# Fitting a helical minibinder to a MarR family regulator

An arginine stands out from one helix of the target, offering a charged tip for polar partners and a long stem for hydrophobic ones. Beside it runs a strip of nonpolar side chains, with more arginines beyond. The target is a MarR family winged helix-turn-helix transcriptional regulator from Corynebacterium, and the binder is a 67-residue miniprotein that meets it with two helices and their connecting loop.

Target sequence: MCNNPLVNTAENTTENAAATSAQPDDSPWLSSQQQQIWRLWLVVQASSNIALGRQLAADSDLSLADYEILVHLSEAPDQRWRIAALADEIQWDRSRMSHQINRMMKRGLISKEACTEDGRGYFAVLQPQGLEVLRAAAPGHAAKVKELFFARLAEREQEQLLGLLEKLASPYTTTD

Starting binder: QRYTQEEQRELDPYFYREYVRLQRAYDYVLSSDDDDNDEKLEEVQDQLDDWVRELLEFIRAVEEQNQ

Folding the sequences together gives this model.
């Protein structure tokens, strides 16, 4: 929820849509207001990631990377992922994912199991301790998200933001 | 400080590329087993803080020049 994939997706989508719909100067460039919105989008994303990572380290002895992997595994149907597929899902290179998995294994949070179906690669598998650590960390992490984003917005502003984000996300969320 | 449109078009991709580079460095250090990880992590966090400050200064300067 609090990771890099949004940066890549939003950049590509927002620029094209805004430029096409603006009229009447037919410019391929962002307007001054669109530029400021885009810059602030990046600031909010970067600043929140820094603050959330510091919160997890201080409160739970987890990195944001640890937390993201634990969440993905916990939400998978059998609480496991092919390591290569997980790297692709989170948009990490394979070396980075391999190092992260090894660190988390040393801490007993996950294990690595050979893929028996095709004899190739490994699964990362959530361990009971990993699920326990995730469950213990989640309330404080959610509270920090509320502090960073939602405490600054009135209820009406949260409704407006939801509507705007639904519009921006609709190309990606309406496929069945 | 004033920025021409051309300077802004150069600075926007610069800030984005620096963010991506710093974020990848941060994530790599967090995943590493190196003995000096705490020191490296603090250094990258300081660079990310500086980057945020610099981008905010840029945003404010552009906003003020457009008034």
């Amino acid at each position: 929820m609090c990771n890099n994939p949004l940066v890549n997706t939003a950049e590509n989508t927002t620029e094209n849509a805004a430029a096409t719909s603006a009229q009447p100067d037919d410019s391929p460039w962002l307007s001054s207001q669109q530029q400021q919105i885009w810059r602030l989008w990046l600031v909010v994303q970067a600043s929140s990631n820094i603050a959330l990572g510091r919160q997890l380290a201080a409160d739970s002895d987890l990195s944001l990377a640890d937390y993201e992997i634990l969440v993905h595994l916990s939400e998978a149907p059998d609480q496991r992922w092919r390591i290569a597929a997980l790297a692709d899902e989170i948009q990490w290179d394979r070396s980075r994912m391999s190092h992260q998995i090894n660190r988390m294994m040393k801490r007993g949070l996950i294990s690595k199991e050979a893929c028996t179906e095709d004899g190739r690669g490994y699964f990362a598998v959530l361990q009971p301790q990993g699920l326990e650590v995730l469950r213990a960390a989640a309330p404080g992490h959610a509270a920090k998200v509320k502090e960073l984003f939602f405490a600054r917005l009135a209820e009406r502003e949260q409704e407006q933001l939801l509507g705007l984000l639904e519009k921006l996300a609709s190309p990606y969320t309406t496929t069945d | 400080q004033r920025y021409t449109q051309e300077e802004q078009r150069e600075l926007d991709p610069y800030f984005y590329r620096e963010y991506v580079r710093l974020q990848r460095a941060y994530d790599y250090v967090l995943s590493s087993d190196d003995d000096d990880n705490d020191e490296k992590l603090e250094e990258v966090q300081d660079q990310l803080d500086d980057w945020v400050r610099e981008l905010l200064e840029f945003i404010r300067a552009v906003e003020e020049q457009n008034q």

Every structure and binding effect described here is computed, with no measurement behind it.

That first arginine is the target's Arg39, initially surrounded by the binder's Gln8, Asp12, Phe58 and Ile59. Each variant mutates the binder, starting from the best design so far, and is judged against that design.

## 1. Valine 52 to alanine, leucine 56 to phenylalanine

On the binder's second helix, Val52 grazes the target's Val43, Ala46, Ser47 and Ile50, while Leu56 rests on target Val43. The predicted change in binding for this pair is a decrease, so neither is kept.

The binder shifts, Phe56 moves onto target Leu40, Ala52 only brushes the surface, and binder Arg9 leaves target Trp29. Shrinking one side chain while enlarging another a turn away probably changes how the helix sits.

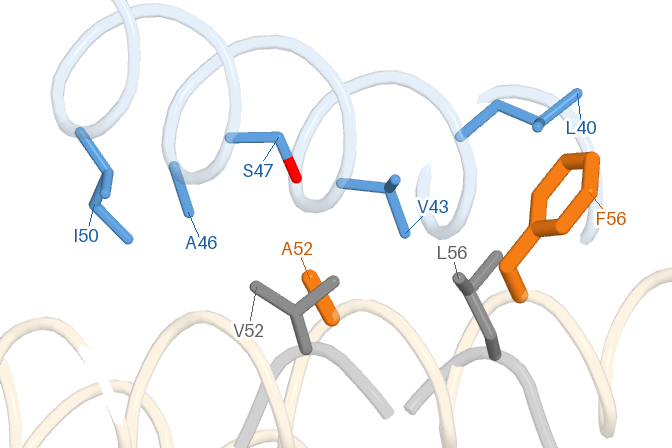
Valine 52 to alanine and leucine 56 to phenylalanine, with old side chains in gray, new ones in orange, and target residues including Leu40, Val43 and Ser47 in blue. Only one of the repeated predictions is pictured each time, with dashes for its possible hydrogen bonds; the text counts only contacts that most of the models share.

## 2. Glutamine 5 to glycine, leucine 55 to aspartate

Gln5, on the first helix, hydrogen-bonds to target Gln35, and Leu55, on the second, covers target Val43. With these mutations, the binder is predicted to bind far less tightly, and both are dropped.

No reliable placement emerges, so there are no new contacts to read. A carboxylate against a valine is plausibly costly, as is glycine in a helix, but their effects cannot be separated.

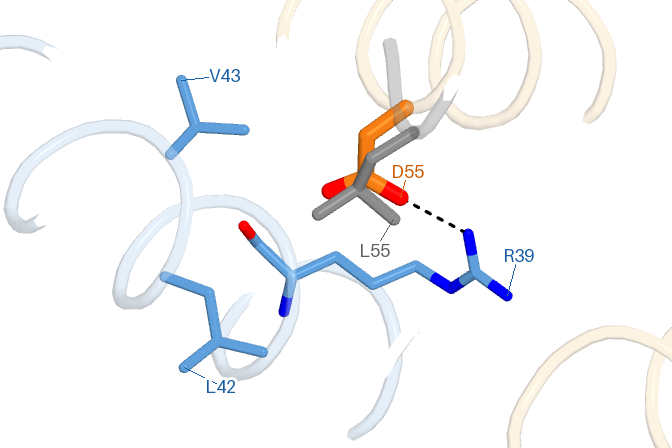
Leucine 55 to aspartate, with target Arg39, Leu42 and Val43.

## 3. Glutamine 8 to leucine, serine 31 to threonine

Near opposite ends of the first helix, Gln8 hydrogen-bonds to target Arg39 and Ser31 lies against target His99. Predicted affinity after these mutations is reduced, and the starting design stays.

Thr31 still meets the histidine, but Leu8 finds no lasting partner, and binder Arg9 loses target Trp29. The missing hydrogen bond to the arginine is the likeliest cost.

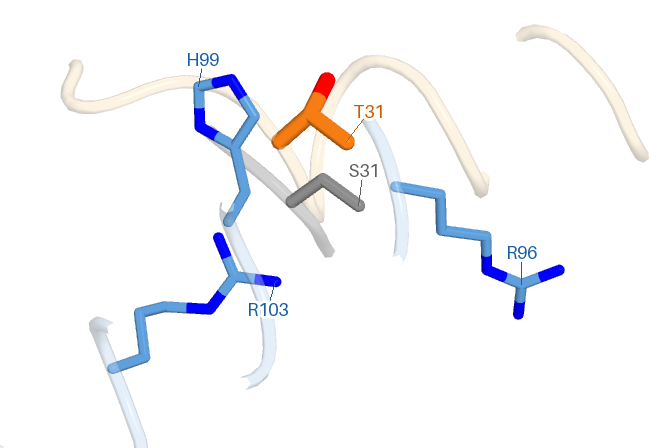
Serine 31 to threonine near target Arg96, His99 and Arg103, with the old binder laid onto the new pose.

## 4. Leucine 55 to lysine

Leu55 sits against target Val43. Assuming the binder acquires lysine here, the complex is expected to be about as stable as before, and the mutation is not kept.

Lys55 holds the same contact, probably through its methylene chain, which aspartate largely lacks. As the binder shifts, its Val52 and Val62 gain target Ser47 and Gln36, while its Arg9 and Trp51 lose target Trp29 and Leu42. These changes may roughly cancel.

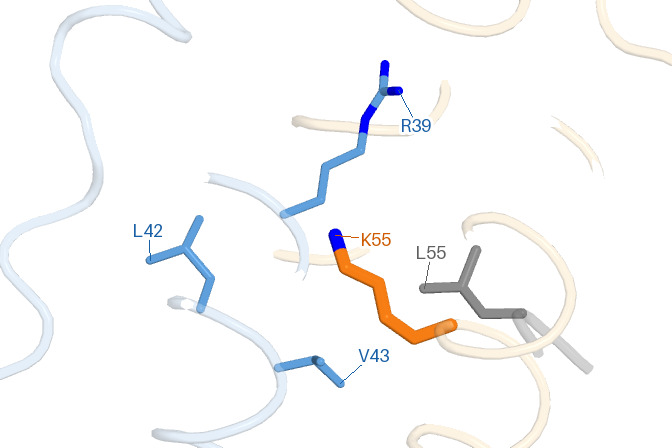
Leucine 55 to lysine, with target Arg39, Leu42 and Val43.

## 5. Serine 31 to leucine

Ser31 ends the first helix, against target His99. The takeaway for leucine here is that predicted binding holds steady, so serine stays.

Leu31 reaches both His99 and Gln100 of the target, and binder Val62 picks up target Gln36. Extra hydrophobic surface seems to earn little in this polar corner.

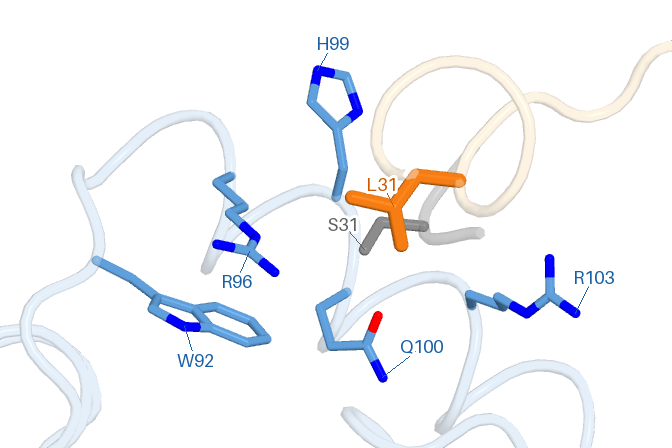
Serine 31 to leucine among target Arg96, His99, Gln100 and Arg103.

## 6. Proline 13 to isoleucine, aspartate 49 to glutamate

Pro13 lies within the first helix and has no consistent target partner, while Asp49, on the second, forms a salt bridge with target Arg54. On a quick look, the pair seems to help predicted binding, and it becomes the best design so far.

Ile13 meets target Val7. Glu49 keeps the salt bridge and, one methylene longer, also lies against target Ile50, while binder Val62 gains target Gln36. Removing proline may steady the helix as well, though either mutation could account for the gain.

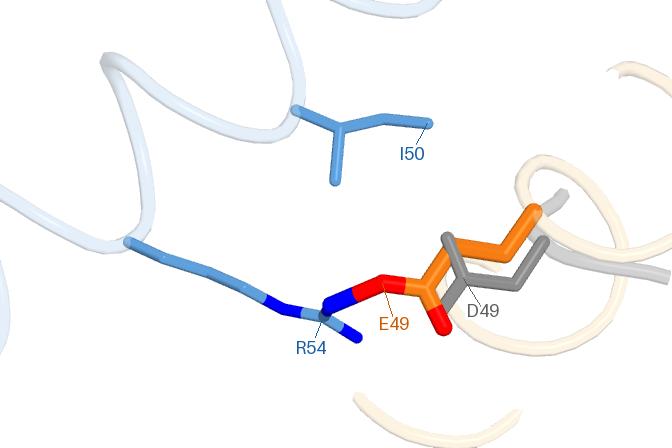
Aspartate 49 to glutamate beside target Ile50 and Arg54.

## 7. Glutamine 8 to glutamate, glutamate 49 to lysine, valine 62 to alanine

Gln8 hydrogen-bonds to target Arg39, Glu49 engages target Ile50 and Arg54, and Val62 touches target Gln36. The computed change in binding for these three is a decrease, and they are discarded.

Glu8 makes a salt bridge with target Arg39, but Lys49 puts a positive charge beside target Arg54. Ala62 hardly reaches the target, and binder Ile59 loses its backbone hydrogen bond with target Gln36. Charge repulsion is a reasonable suspect.

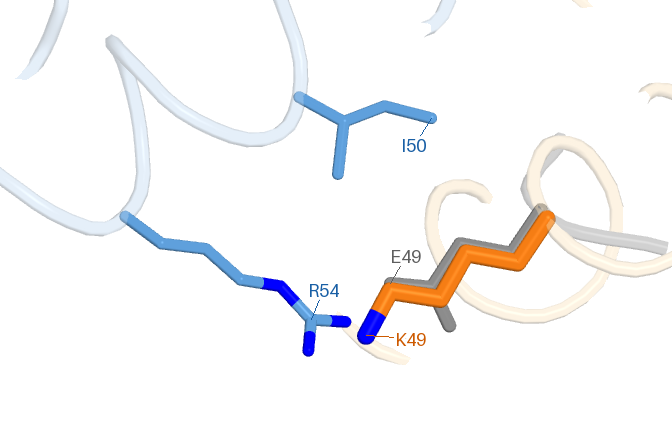
Glutamate 49 to lysine beside target Ile50 and Arg54.

## 8. Valine 52 to leucine, leucine 55 to glutamine, glutamate 63 to lysine

Along the second helix, Val52 skims target Val43, Ala46 and Ser47, Leu55 contacts target Arg39 and Val43, and Glu63 brushes target Gln36. With these mutations, the modelled binder appears to bind less tightly, so none is retained.

Leu52 settles against target Val43 and Ser47, and Lys63 remains peripheral. Gln55 keeps the valine but loses the arginine, which may outweigh the added packing, although the contacts give no clear answer.

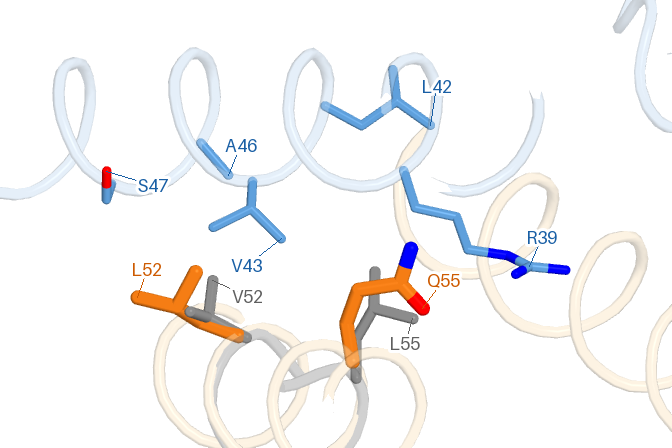
Valine 52 to leucine and leucine 55 to glutamine, facing target Arg39, Val43 and Ser47.

## 9. Aspartate 27 to valine, aspartate 33 to alanine, glutamate 49 to arginine

Each of these binder acids pairs with a target arginine: Asp27 with Arg96, the loop's Asp33 with Arg103, and Glu49 with Arg54. Predicted affinity after the three mutations is greatly reduced, and the variant is dropped.

All three salt bridges disappear. Val27 only grazes its former partner, Ala33 disengages, and Arg49, still on target Ile50, brings a like charge near target Arg54. The binder probably complements this basic surface much less well.

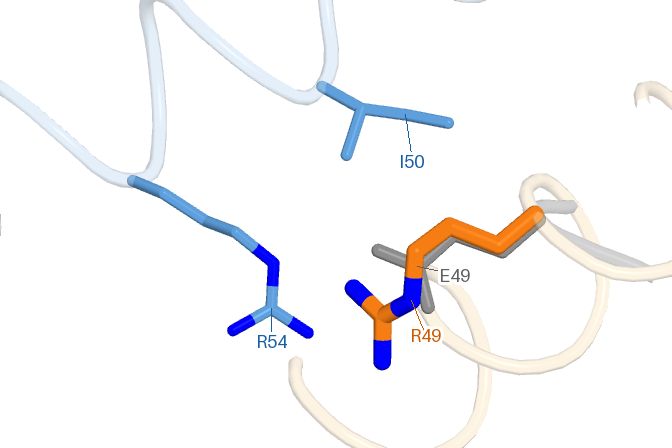
Glutamate 49 to arginine beside target Ile50 and Arg54.

## 10. Aspartate 12 to leucine, aspartate 46 to glutamate, leucine 55 to threonine

Asp12 pairs with target Arg39, touches target Leu6 and has a backbone hydrogen bond with target Asn4. Asp46 pairs with target Arg54, and Leu55 lies on target Arg39 and Val43. Assuming the binder acquires all three mutations, the complex is expected to be far less stable, so they are set aside.

Leu12 contacts target Leu6, Gln35 and Arg39, and Thr55 keeps its neighbours, but Glu46 disengages. Both salt bridges are gone, as is binder Gln8's hydrogen bond to target Arg39. Covering that arginine while removing its polar partners is probably expensive.

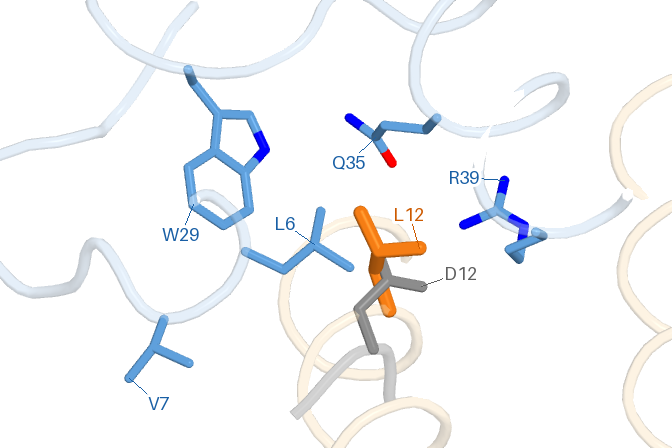
Aspartate 12 to leucine among target Leu6, Gln35 and Arg39.

## 11. Tyrosine 19 to phenylalanine, aspartate 27 to glycine, glutamine 45 to glutamate

Binder Tyr19 grazes the target's Gln45 and Ala46, Asp27 pairs with target Arg96, and the binder's own Gln45 brushes target Ile50 and Arg54. The takeaway for this trio is that predicted binding improves, making it the best design so far.

In a shifted pose, Phe19 rests on target Leu42 and Gly27 makes a backbone hydrogen bond with target Arg96. Glu45 takes over binder Asp46's salt bridge with target Arg54, while binder Glu49 leaves target Ile50. Binder Tyr26 and Ser31 gain hydrogen bonds to the target's Asn49 backbone and Arg96, respectively. Glycine may allow a closer approach, and phenylalanine should suit a nonpolar neighbour, but no single mutation can be credited.

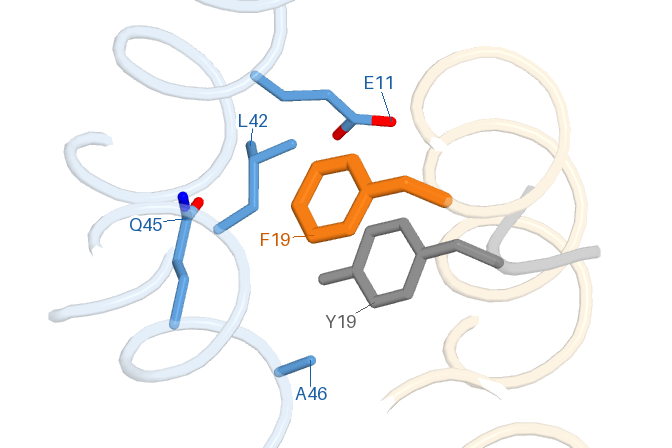
Tyrosine 19 to phenylalanine near target Leu42, Gln45 and Ala46.

## 12. Tyrosine 26 to leucine, glycine 27 to tyrosine, isoleucine 59 to lysine

Tyr26 lies against target Asn49 and hydrogen-bonds to its backbone, and Gly27 bonds to target Arg96. Ile59 covers target Arg39 and Leu40 and has a backbone hydrogen bond with target Gln36. In brief, the set seems to hurt predicted binding badly, and it is discarded.

The binder cannot be placed with confidence. A lost hydroxyl at 26, crowding at 27 and a positive charge at 59 near the target's arginine are all plausible causes.

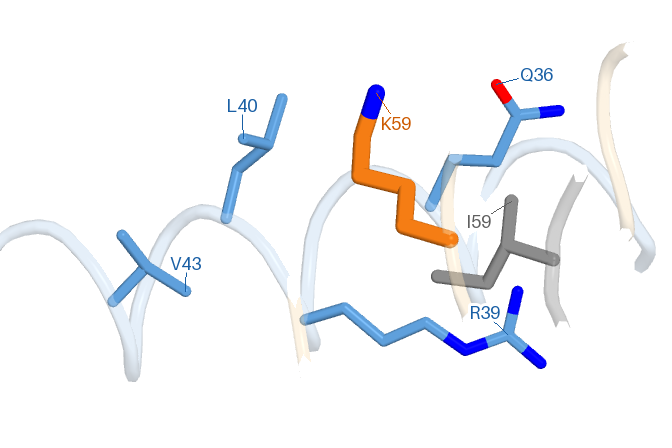
Isoleucine 59 to lysine, with target Gln36, Arg39, Leu40 and Val43.

## 13. Glutamine 8 to asparagine, arginine 9 to glutamate

Gln8 hydrogen-bonds to target Arg39, and Arg9 now leans on target Ser21. The predicted change in binding is a decrease, so both original residues stay.

Asn8 has no stable contact, and Glu9 merely grazes target Thr14. Asparagine retains the amide but is probably too short to reach the arginine, though the neighbouring charge reversal may also contribute.

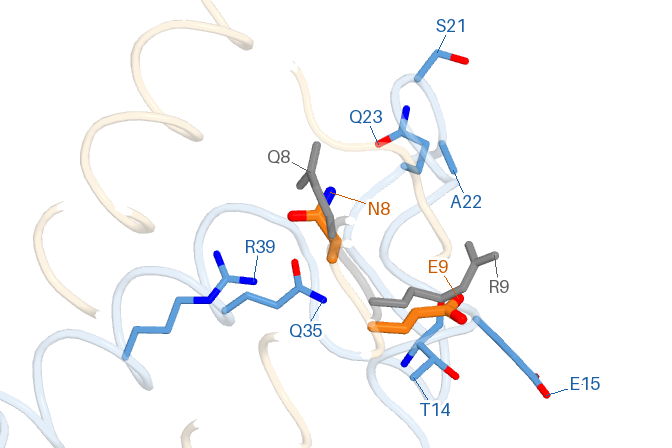
Glutamine 8 to asparagine and arginine 9 to glutamate, with target Thr14, Ser21 and Arg39.

## 14. Serine 31 to glutamine, asparagine 66 to threonine

Ser31 now hydrogen-bonds to target Arg96 and Gln100, also meeting the latter backbone to backbone. Asn66, near the binder's C terminus, has no regular partner. With these mutations, the binder is predicted to bind far less tightly, and neither is kept.

Gln31 lies against target Arg96 without those hydrogen bonds, and binder Gly27 loses its bond too. Thr66 remains uninvolved, which points to position 31. Leucine is tolerated there in the earlier pose, so a need for serine probably comes with the newer arrangement.

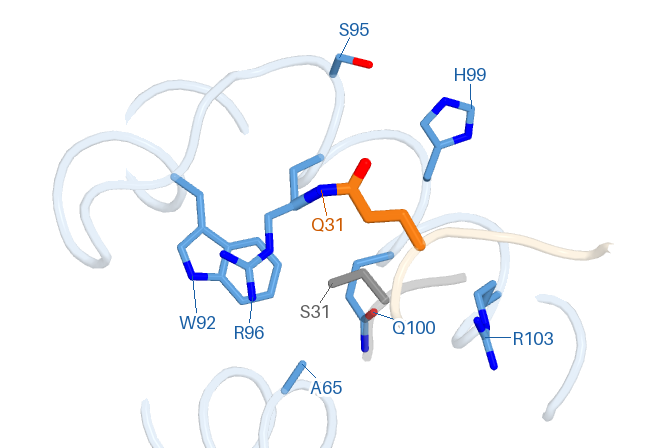
Serine 31 to glutamine among target Arg96, His99, Gln100 and Arg103.

## 15. Glutamate 57 to arginine

Glu57, on the second helix, makes no sustained contact with the target. Computed affinity after the mutation is reduced, so glutamate stays.

Arg57 makes none either, and the contacts do not explain the result. Longer-range repulsion from the basic site is one possibility.

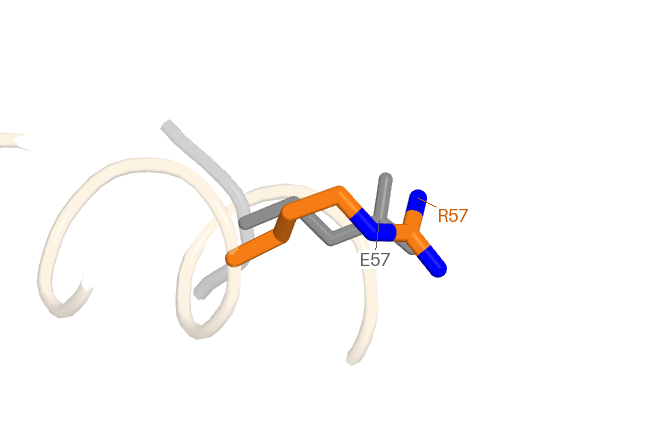
Glutamate 57 to arginine, with no target residue close enough to be drawn.

## 16. Phenylalanine 19 to histidine, tyrosine 26 to histidine

On the first helix, Phe19 rests on target Leu42 and Tyr26 holds target Asn49. Assuming the binder acquires both histidines, the complex is expected to be far less stable, and they are dropped.

His19 scarcely reaches the leucine and His26 disengages. The binder shifts, gaining contacts with target Leu6, Val7 and Arg103 but losing the hydrogen bonds of its Gly27 and Ser31 with target Arg96 and Gln100. The smaller, more polar rings seem unable to hold the helix in position.

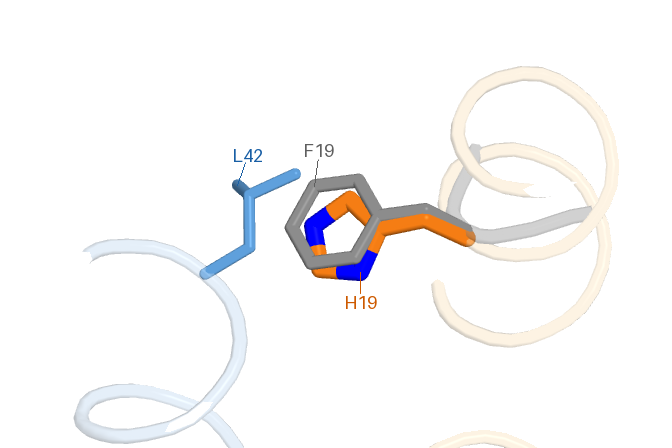
Phenylalanine 19 to histidine near target Leu42, with the old binder laid onto the new pose.

## 17. Glutamine 23 to methionine

Gln23 lies between the binder's Phe19 and Tyr26, lightly touching target Ala46 and Asn49. The takeaway for methionine is that predicted binding improves, and the mutation is kept.

Met23 fits against both target residues. Its flexible, nonpolar side chain probably suits the alanine's methyl group better than an amide does, and here the gain belongs to one mutation.

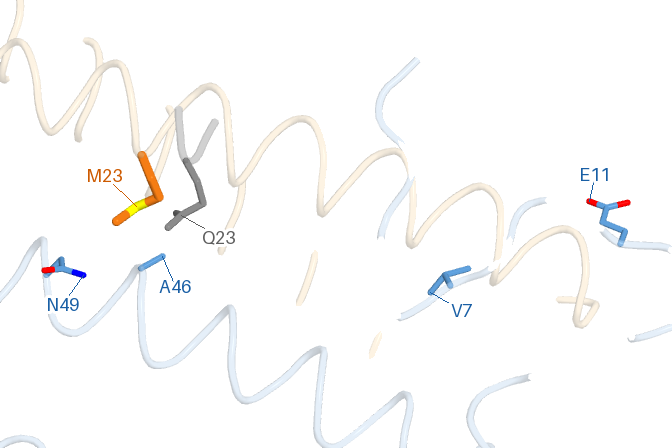
Glutamine 23 to methionine, with target Val7, Glu11, Ala46 and Asn49.

## What this target wants from a binder

Variant 17 is the best design overall and is predicted to bind far better than the start. It carries Ile13, Phe19, Met23, Gly27, Glu45 and Glu49.

Final binder: QRYTQEEQRELDIYFYREFVRLMRAYGYVLSSDDDDNDEKLEEVEDQLEDWVRELLEFIRAVEEQNQ

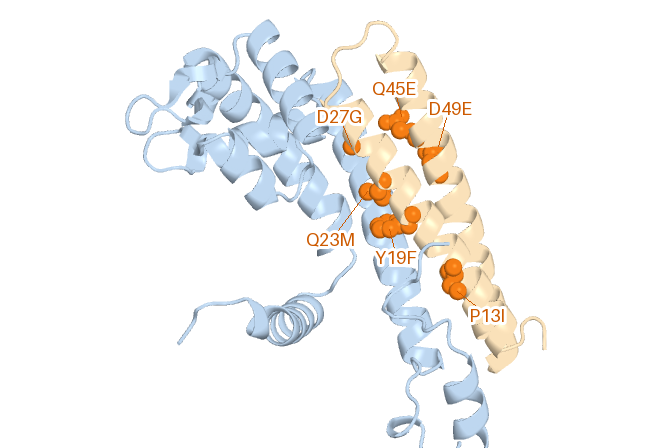
The whole final complex, with the target in pale blue, the binder in pale orange, and side chains that differ from the start as orange spheres.

The predictions favor a hydrophobic centre over the target's Leu40, Leu42, Val43, Ala46 and Ile50. The binder supplies it with Tyr16, Phe19 and Met23 on one helix and Leu48, Trp51, Leu55, Leu56 and Ile59 on the other, though position 55 also tolerates lysine's long stem.

Around that centre, they favor polar partners with enough reach for the target's basic residues: binder Gln8 and Asp12 for Arg39, binder Glu45 and Glu49 for Arg54, and binder Asp33 near Arg103 and Lys106. In the final pose, binder Tyr26 bonds to the backbone of target Asn49, the small Gly27 and Ser31 sit close to target Arg96, and binder Arg24 and Tyr28 engage target Asp93.

Since many mutations come in groups, the cautions are partly inference. The predictions argue against positive charge at binder positions 49 and 57, histidines in place of the aromatics at 19 and 26, bulk at 27 and 31 in the final pose, and leaving the target's Arg39 without its polar partners.